Sixteen Questions About a Nanobody on Cas2

The target is Cas2, the CRISPR-associated endoribonuclease from *Thermotoga maritima*, possibly only one domain of it. Cas2 is best known for working with Cas1 to add new spacers to CRISPR arrays. Nothing here comes from a laboratory: the structures are modelled, and each effect is called from how a structure prediction model rates the interface.

Target sequence: MYVIMVYDVNEKRVAKILKIARKYLKWVQNSVLEGELSPGKYEKLKLEVSRLIDEKEDSVRFYVMDSQKVFNLETLGVEKGEDGFIF

Starting nanobody sequence: QVQLQESGGGLVQAGGSLRLSCAASGISLSFNILAWYRQTPGKQRERIAIILRTGYTSYVDSVKGRFTISRDDAKNTMYLQMNSLIPEDTAVYYCNLQEFSPSGVREFWGRGTQVTVSS

Structure prediction before any mutation:
């Protein structure tokens, strides 16, 4: 599966979330990482991110392209800037 | 101001080849997701090829093995190589750019270029 991760987290957690995400994905721009992952590694990534973030103020969006070549959105934390994207 | 401009469309016989180009200005292709779409009259636009920032590519089944998406970052241009064309490939072809950020996704379109495949 191909995953795009976009995060908007409190500044005190930015370095930690980037360090976690870079274990799984390539850092491609500020607050954005992407790459191919196995389903198992994607679930591990989500788990590590969920343990770090503050669900009341942080937002992490995952755009996942499945076998049907369509990106699906999965969000951890609050929903921010979700408008206008979908394939 | 961001602009995308397609070129390279035209009339071709079945079995032939064309290469489409999409030149960008006001934005760098190298940090963005790029795709080709096509549309026939009366139908919705269909994404036929996508190239992601890591170089990962994906195609719809109807063009897989015949079409190749690529990018030339030095020229800030995306390409679609179309081989073994069939009349069903007749459509207006659009380039598409998506910019991901923490605040959302911005999307840009070209004006389109007509491809006509005759039997």
């Amino acid at each position: 599966m191909y995953v795009i991760m976009v995060y908007d987290v409190n500044e005190k957690r930015v370095a930690k979330i980037l360090k976690i995400a870079r274990k799984y994905l390539k850092w491609v721009q500020n607050s954005v990482l992407e790459g191919e992952l196995s389903p198992g590694k994607y679930e591990k990534l989500k788990l590590e991110v969920s343990r770090l973030i503050d669900e009341k103020e942080d937002s992490v969006r995952f755009y996942v392209m499945d076998s049907q070549k369509v990106f699906n959105l999965e969000t951890l934390g609050v929903e921010k800037g979700e408008d206008g994207f979908i394939f | 101001q961001v602009q995308l401009q397609e070129s390279g469309g035209g009339l071709v016989q079945a079995g032939g080849s064309l290469r489409l180009s999409c030149a960008a200005s006001g934005i760098s292709l190298s940090f963005n997701i790029l795709a080709w779409y096509r549309q026939t009259p009366g139908k919705q636009r269909e994404r036929i090829a996508i190239i992601l920032r890591t170089g990962y590519t994906s195609y719809v089944d109807s063009v897989k093995g015949r079409f190749t998406i690529s990018r030339d970052d030095a020229k800030n241009t995306m390409y679609l190589q179309m081989n073994s064309l069939i009349p069903e490939d007749t459509a207006v072809y659009y380039c598409n750019l998506q910019e991901f950020s923490p605040s959302g996704v911005r999307e840009f379109w070209g004006r389109g270029t007509q491809v006509t495949v005759s039997s």

Residues are numbered sequentially along each chain. In the starting model, the nanobody lies across target strands that offer a nonpolar, partly aromatic surface with charged residues around it. From the second binding loop (CDR2), Leu52 and Tyr56 rest on the target's Tyr2, and Tyr56 also reaches Glu36 and Met65. Arg53 forms a salt bridge with Glu34, and Thr54 hydrogen-bonds to Tyr2. From the third loop (CDR3), Phe100 sits among Ile4, Val6, Val32 and Tyr63, while Ser101 and Pro102 each make a backbone hydrogen bond to Arg61. Framework Arg47 hydrogen-bonds to the backbone of Lys69.

1. What happens when a polar CDR3 side chain beside two target phenylalanines becomes nonpolar? The mutation is Q98L, and Gln98 only grazes Phe85 and Phe87. The variant is predicted to be neutral, so the starting design remains the best design so far. Leu98 does settle against Phe87, as expected of a nonpolar side chain near an aromatic one. Elsewhere, however, the binder's Arg53 loses its hydrogen bond to Gln29, which may offset the benefit.

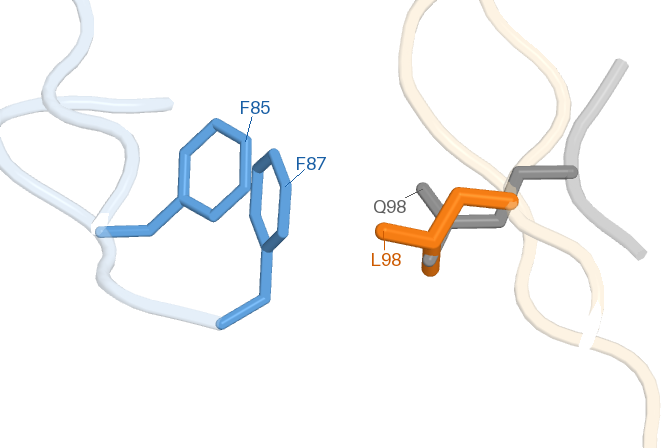
Close-up of Q98L, with the old side chain in gray, the new one in orange, and the target's Phe85 and Phe87 in blue. Only one of the repeated predictions is pictured each time, with dashes for its possible hydrogen bonds; the text goes by what most predictions agree on, which may be fewer bonds.

2. Does one extra methyl group matter further along CDR3? The mutation is S103T, at a position where Ser103 has only slight contact with the target's Arg61 and Gly81. The prediction barely moves, and the variant is not carried forward. Thr103 adds a light touch on Glu82 but no firm contact, so this residue probably sits too far out for a small change to count.

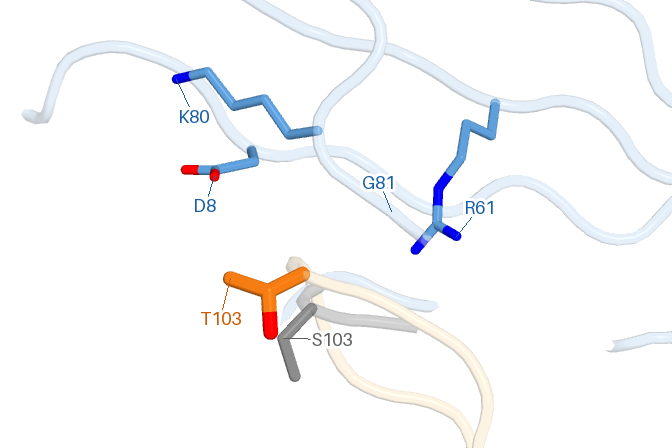
Close-up of S103T with the target's Asp8, Arg61, Lys80 and Gly81.

3. Can a longer polar side chain at the end of CDR2 find more to hold? The mutation is S58N, and Ser58 just brushes the target's Lys69. This variant is also predicted to be neutral, and the starting design stands. Asn58 now rests against both Met65 and Lys69, so the added contact is real in the model but earns nothing. A polar side chain may gain little from lying on Met65.

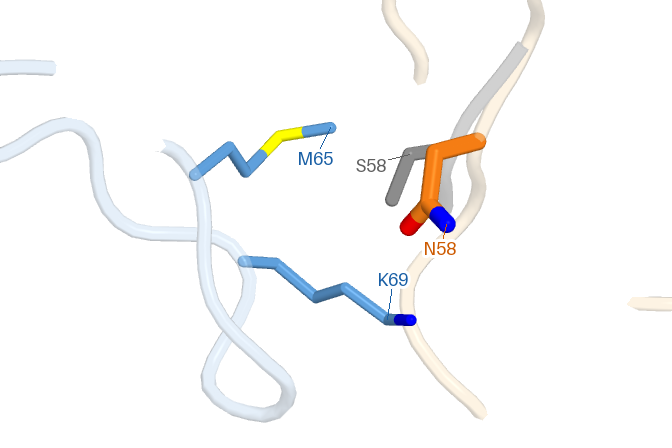
Close-up of S58N with the target's Met65 and Lys69.

4. Could a negative charge near the target's Arg61 create an attraction? The mutation is G104D, replacing a glycine that makes only marginal contact with Arg61. The variant comes out behind in the prediction and is dropped. Asp104 is not placed with confidence, so its contacts cannot be read. Opposite charges nearby do not guarantee a salt bridge, and here the new charge apparently finds no settled partner.

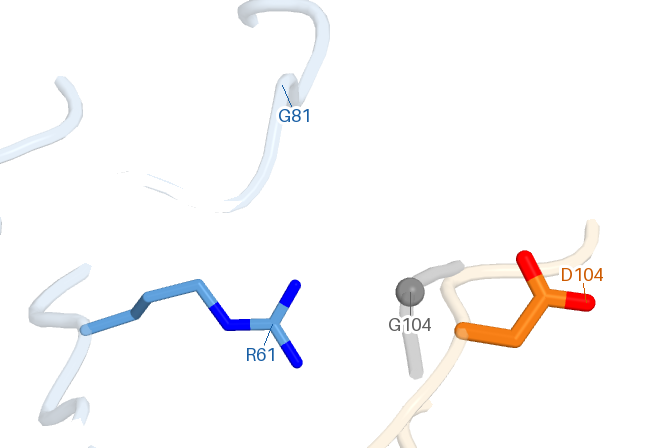
Close-up of G104D with the target's Arg61 and Gly81.

5. What do three changes in the first two binding loops do together? The mutations are F31I/Y56F/S58T. Phe31, in CDR1, lies at the edge of Val28 and Gln29; Tyr56 covers Tyr2, Glu36 and Met65; Ser58 lightly meets Lys69. The variant comes out ahead and becomes the best design so far, carrying all three mutations forward. Phe56 keeps every contact Tyr56 had, Thr58 now packs against Met65 and Lys69, and Ile31 still has only a light touch, on Gln29. The binder's Phe100 also reaches Phe87. Greater nonpolar character at position 56 may help beside Met65, but the three effects cannot be separated.

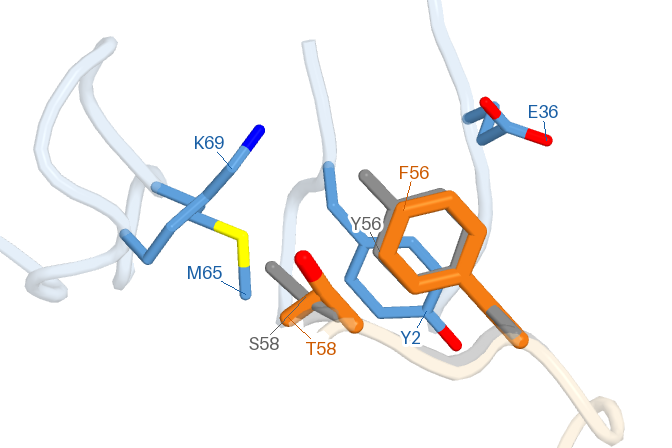
Close-up of Y56F and S58T with the target's Tyr2, Glu36, Met65 and Lys69.

6. Does Q98L behave differently in this new setting? Gln98 now rests against the target's Phe87 rather than grazing it. This time the mutation is predicted to be beneficial, and Leu98 joins the best design so far. It holds the same Phe87 contact, while Val105 gains packing on Tyr63 and a backbone hydrogen bond to Glu82. Arg53 gives up its hydrogen bond to Gln29 and its packing on Glu34. A nonpolar side chain plausibly suits Phe87 better than a polar one, though the contacts do not show why the gain appears only in this background.

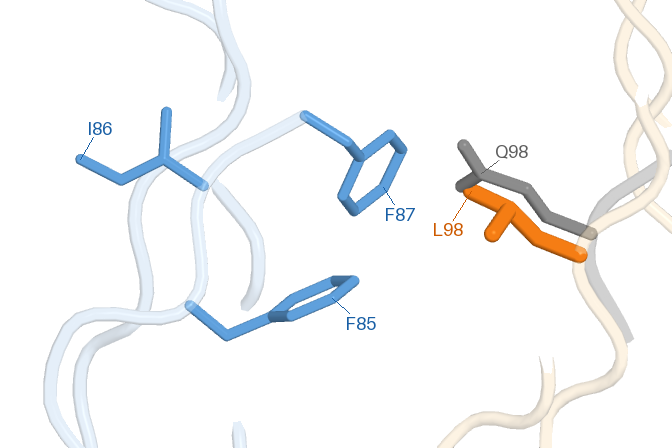
Close-up of Q98L in the later background, with the target's Phe85, Ile86 and Phe87.

7. If a charged side chain fares badly at position 104, what about a long, uncharged one? The mutation is G104Q, and Gly104 lightly touches the target's Arg61 and Glu82. The variant is predicted to be neutral, leaving the best design so far unchanged. Gln104 keeps only a faint contact with Arg61. Arg53 regains its hydrogen bond to Gln29 and its packing on Glu34, yet the prediction does not rise. Set beside G104D, this suggests that charge, more than length, is the difficulty here.

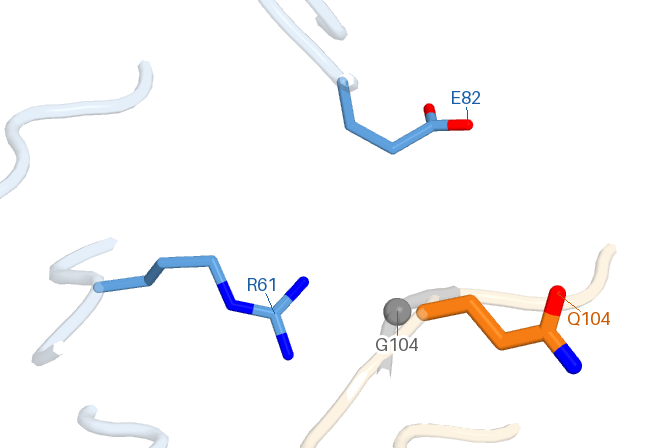
Close-up of G104Q with the target's Arg61 and Glu82.

8. What if the long, charged side chain in the middle of CDR2 is cut back to a methyl group? The mutation is R53A. In the current model, Arg53 packs on the target's Val28 and makes a backbone hydrogen bond to Glu34, but its original salt bridge is gone. The result is a large predicted gain, and Ala53 is carried forward. It keeps both contacts, while Ile50 reaches Phe87 and Leu98 reaches Phe85. Some contacts disappear, including Phe100's backbone hydrogen bond to Gln29. A likely reason is that a charge without a partner costs more than it returns beside nonpolar Val28.

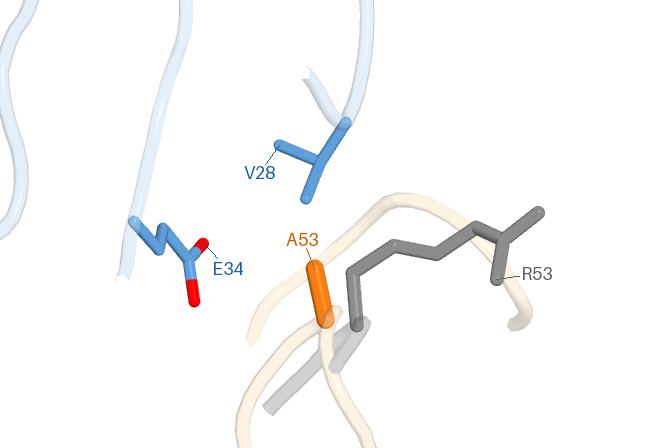
Close-up of R53A with the target's Val28 and Glu34.

9. Can a smaller CDR2 residue and a swap of bulk within CDR3 improve on this? The mutations are T54S/L98S/V105L. Thr54 hydrogen-bonds to the target's Tyr2 and packs on Lys26 and Glu34; Leu98 covers Phe85 and Phe87; Val105 rests on Phe85. Together they are predicted to be deleterious, and none is kept. Ser54 holds Tyr2 and gains hydrogen bonds to Glu34, and Leu105 spreads over Tyr63, Phe85 and Phe87, but Ser98 has no steady contact. Losing a nonpolar side chain beside two phenylalanines may outweigh those additions, although no single mutation can be blamed.

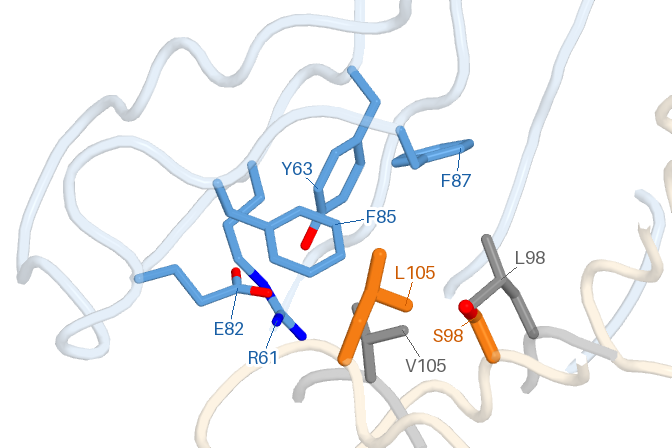
Close-up of V105L and L98S with the target's Arg61, Tyr63, Glu82, Phe85 and Phe87.

10. Is the hydroxyl group of Ser101 needed? The mutation is S101A, at a CDR3 position whose listed contact is a backbone hydrogen bond to the target's Arg61. The variant is predicted to be neutral, so Ser101 stays. Ala101 makes the same bond, which fits an interaction supplied by the binder's backbone rather than its side chain.

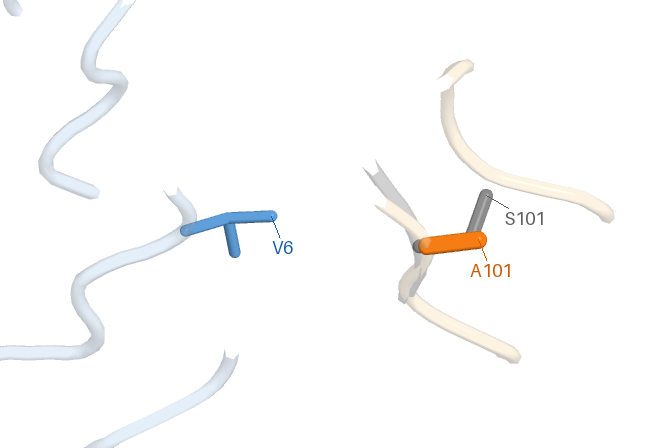
Close-up of S101A with the target's Val6.

11. How much rests on the methyl group that separates threonine from serine at position 58? The mutation is T58S, and Thr58 packs on the target's Lys69. The answer is a large predicted loss, and Thr58 is retained. Ser58 slips back to a marginal contact with Lys69, while Phe100 gains packing on Ile4. The lost nonpolar contact fits the direction of the change, but seems too small to explain all of it.

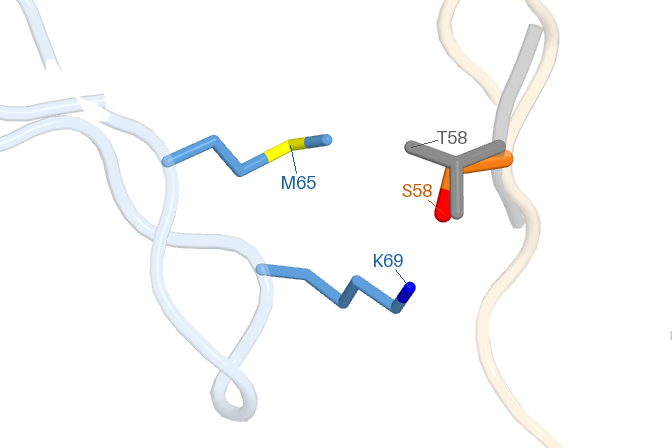
Close-up of T58S with the target's Met65 and Lys69.

12. Will position 104 accept a small polar side chain? The mutation is G104S, and Gly104 again has only slight contact with the target's Arg61. There is no meaningful predicted change, and glycine remains. Ser104 touches Arg61 just as lightly, so a small, uncharged group appears to be tolerated without adding anything.

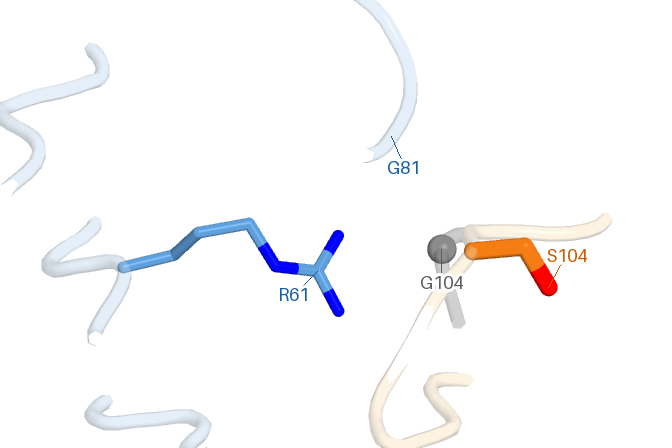
Close-up of G104S with the target's Arg61 and Gly81.

13. Can threonine stand in for the proline in CDR3? The mutation is P102T. Pro102 packs on the target's Asp8 and Ser31 and makes a backbone hydrogen bond to Arg61. The variant falls far behind in the prediction, and Pro102 is kept. Thr102 still meets Asp8 and Arg61 and even adds a backbone hydrogen bond to Lys80, but it loses Ser31. Phe100 also trades Val6 for Ile4, and Ile31 loses a backbone hydrogen bond to Gln29. The lost packing may contribute, but these contacts do not fully account for so large a drop.

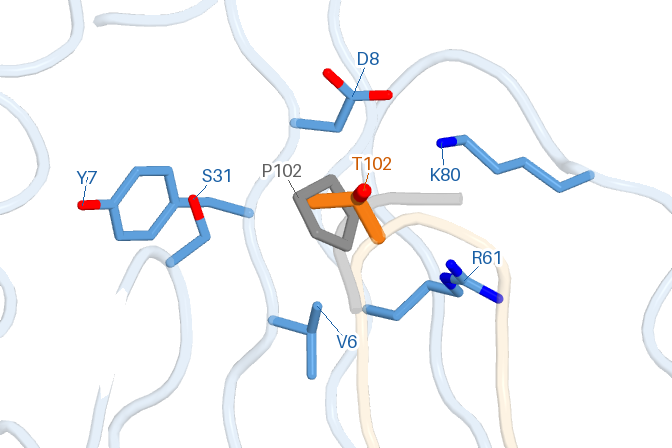
Close-up of P102T with the target's Val6, Tyr7, Asp8, Ser31, Arg61 and Lys80.

14. What follows when one aromatic residue becomes acidic and two CDR3 positions become aromatic? The mutations are F56E/L98Y/G104Y. Phe56 covers the target's Tyr2, Glu36 and Met65, Leu98 packs on Phe85 and Phe87, and Gly104 skims Arg61. The combination is predicted to be strongly deleterious, and all three are rejected. None of the new side chains is placed with confidence. Glu56 would bring a negative charge towards Glu36, a plausible source of trouble, but the variant does not reveal each mutation's share.

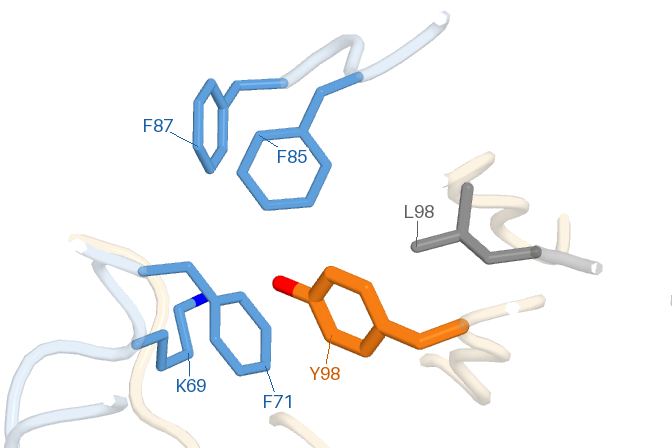
Close-up of L98Y with the target's Lys69, Phe71, Phe85 and Phe87.

15. Would a positive charge do better at position 54 than it did at 53? The mutation is T54R, and Thr54 hydrogen-bonds to the target's Tyr2 while packing on Lys26 and Glu34. The variant is predicted to be neutral, and Thr54 stays. Arg54 loses the Tyr2 bond but packs on Lys26, Val28 and Glu34, with a backbone hydrogen bond to Glu34. Sitting near both a positive and a negative residue, its charge may be helped and hindered at once.

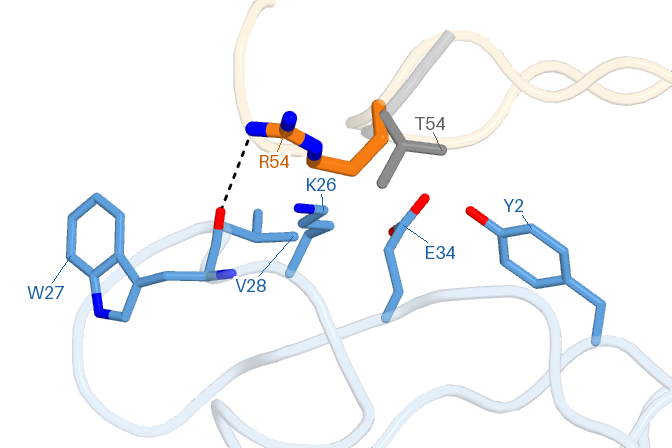
Close-up of T54R with the target's Tyr2, Lys26, Trp27, Val28 and Glu34.

16. Can the central phenylalanine of CDR3 shrink while two neighbours change? The mutations are T58A/F100L/S101T. Thr58 packs on the target's Lys69, Phe100 on Val6, Tyr63 and Phe87, and Ser101 makes its backbone hydrogen bond to Arg61. Together they are predicted to be neutral, and none is adopted. Ala58 keeps Lys69, and Leu100 exchanges Phe87 for Ile4, but Thr101 loses the Arg61 bond. Leucine's nonpolar character may let it replace much of what phenylalanine does, though compensating effects could be hidden in the group.

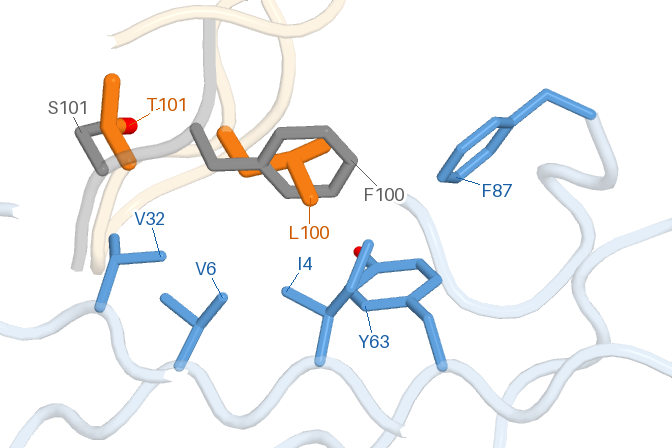
Close-up of F100L and S101T with the target's Ile4, Val6, Val32, Tyr63 and Phe87.

The best design overall carries F31I/R53A/Y56F/S58T/Q98L. It comes out far ahead of the starting design in the prediction, and its interface is modelled with confidence.

Final nanobody sequence: QVQLQESGGGLVQAGGSLRLSCAASGISLSINILAWYRQTPGKQRERIAIILATGFTTYVDSVKGRFTISRDDAKNTMYLQMNSLIPEDTAVYYCNLLEFSPSGVREFWGRGTQVTVSS

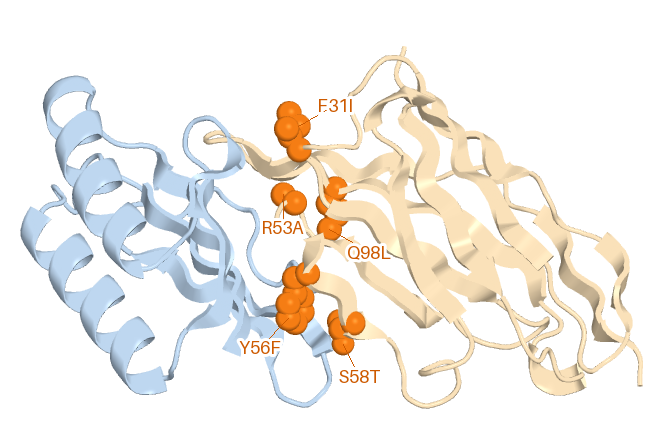
The whole final complex, with the target in pale blue, the binder in pale orange, and the side chains that differ from the start shown as orange spheres.

What does this target want from a binder? The predictions favor nonpolar side chains over its central surface. Position 56 suits an aromatic residue against Tyr2 and Met65; phenylalanine arrived in a successful group, while glutamate appeared in a failed one. Position 98 favors leucine beside Phe85 and Phe87, although its benefit depended on the background, and serine and tyrosine were tested there only in losing groups. Position 100 wants a sizeable nonpolar residue, with leucine a possible substitute for phenylalanine.

Around that core, small differences can matter. Alanine is strongly preferred to arginine at 53, while 54 tolerates either threonine or arginine. Threonine is the safest choice at 58: serine alone was costly, but asparagine was neutral in the starting design and alanine neutral within a group. Proline at 102 is worth keeping. At 101 the side chain matters little, and at 104 the predictions favor glycine or a small or uncharged polar residue, and warn against aspartate.

The main things to avoid are charges without a clear partner and polar replacements where the target is aromatic. An extra contact is not a reliable sign of improvement either, since several variants gained one and went nowhere. Whether any of these designs truly binds remains unknown.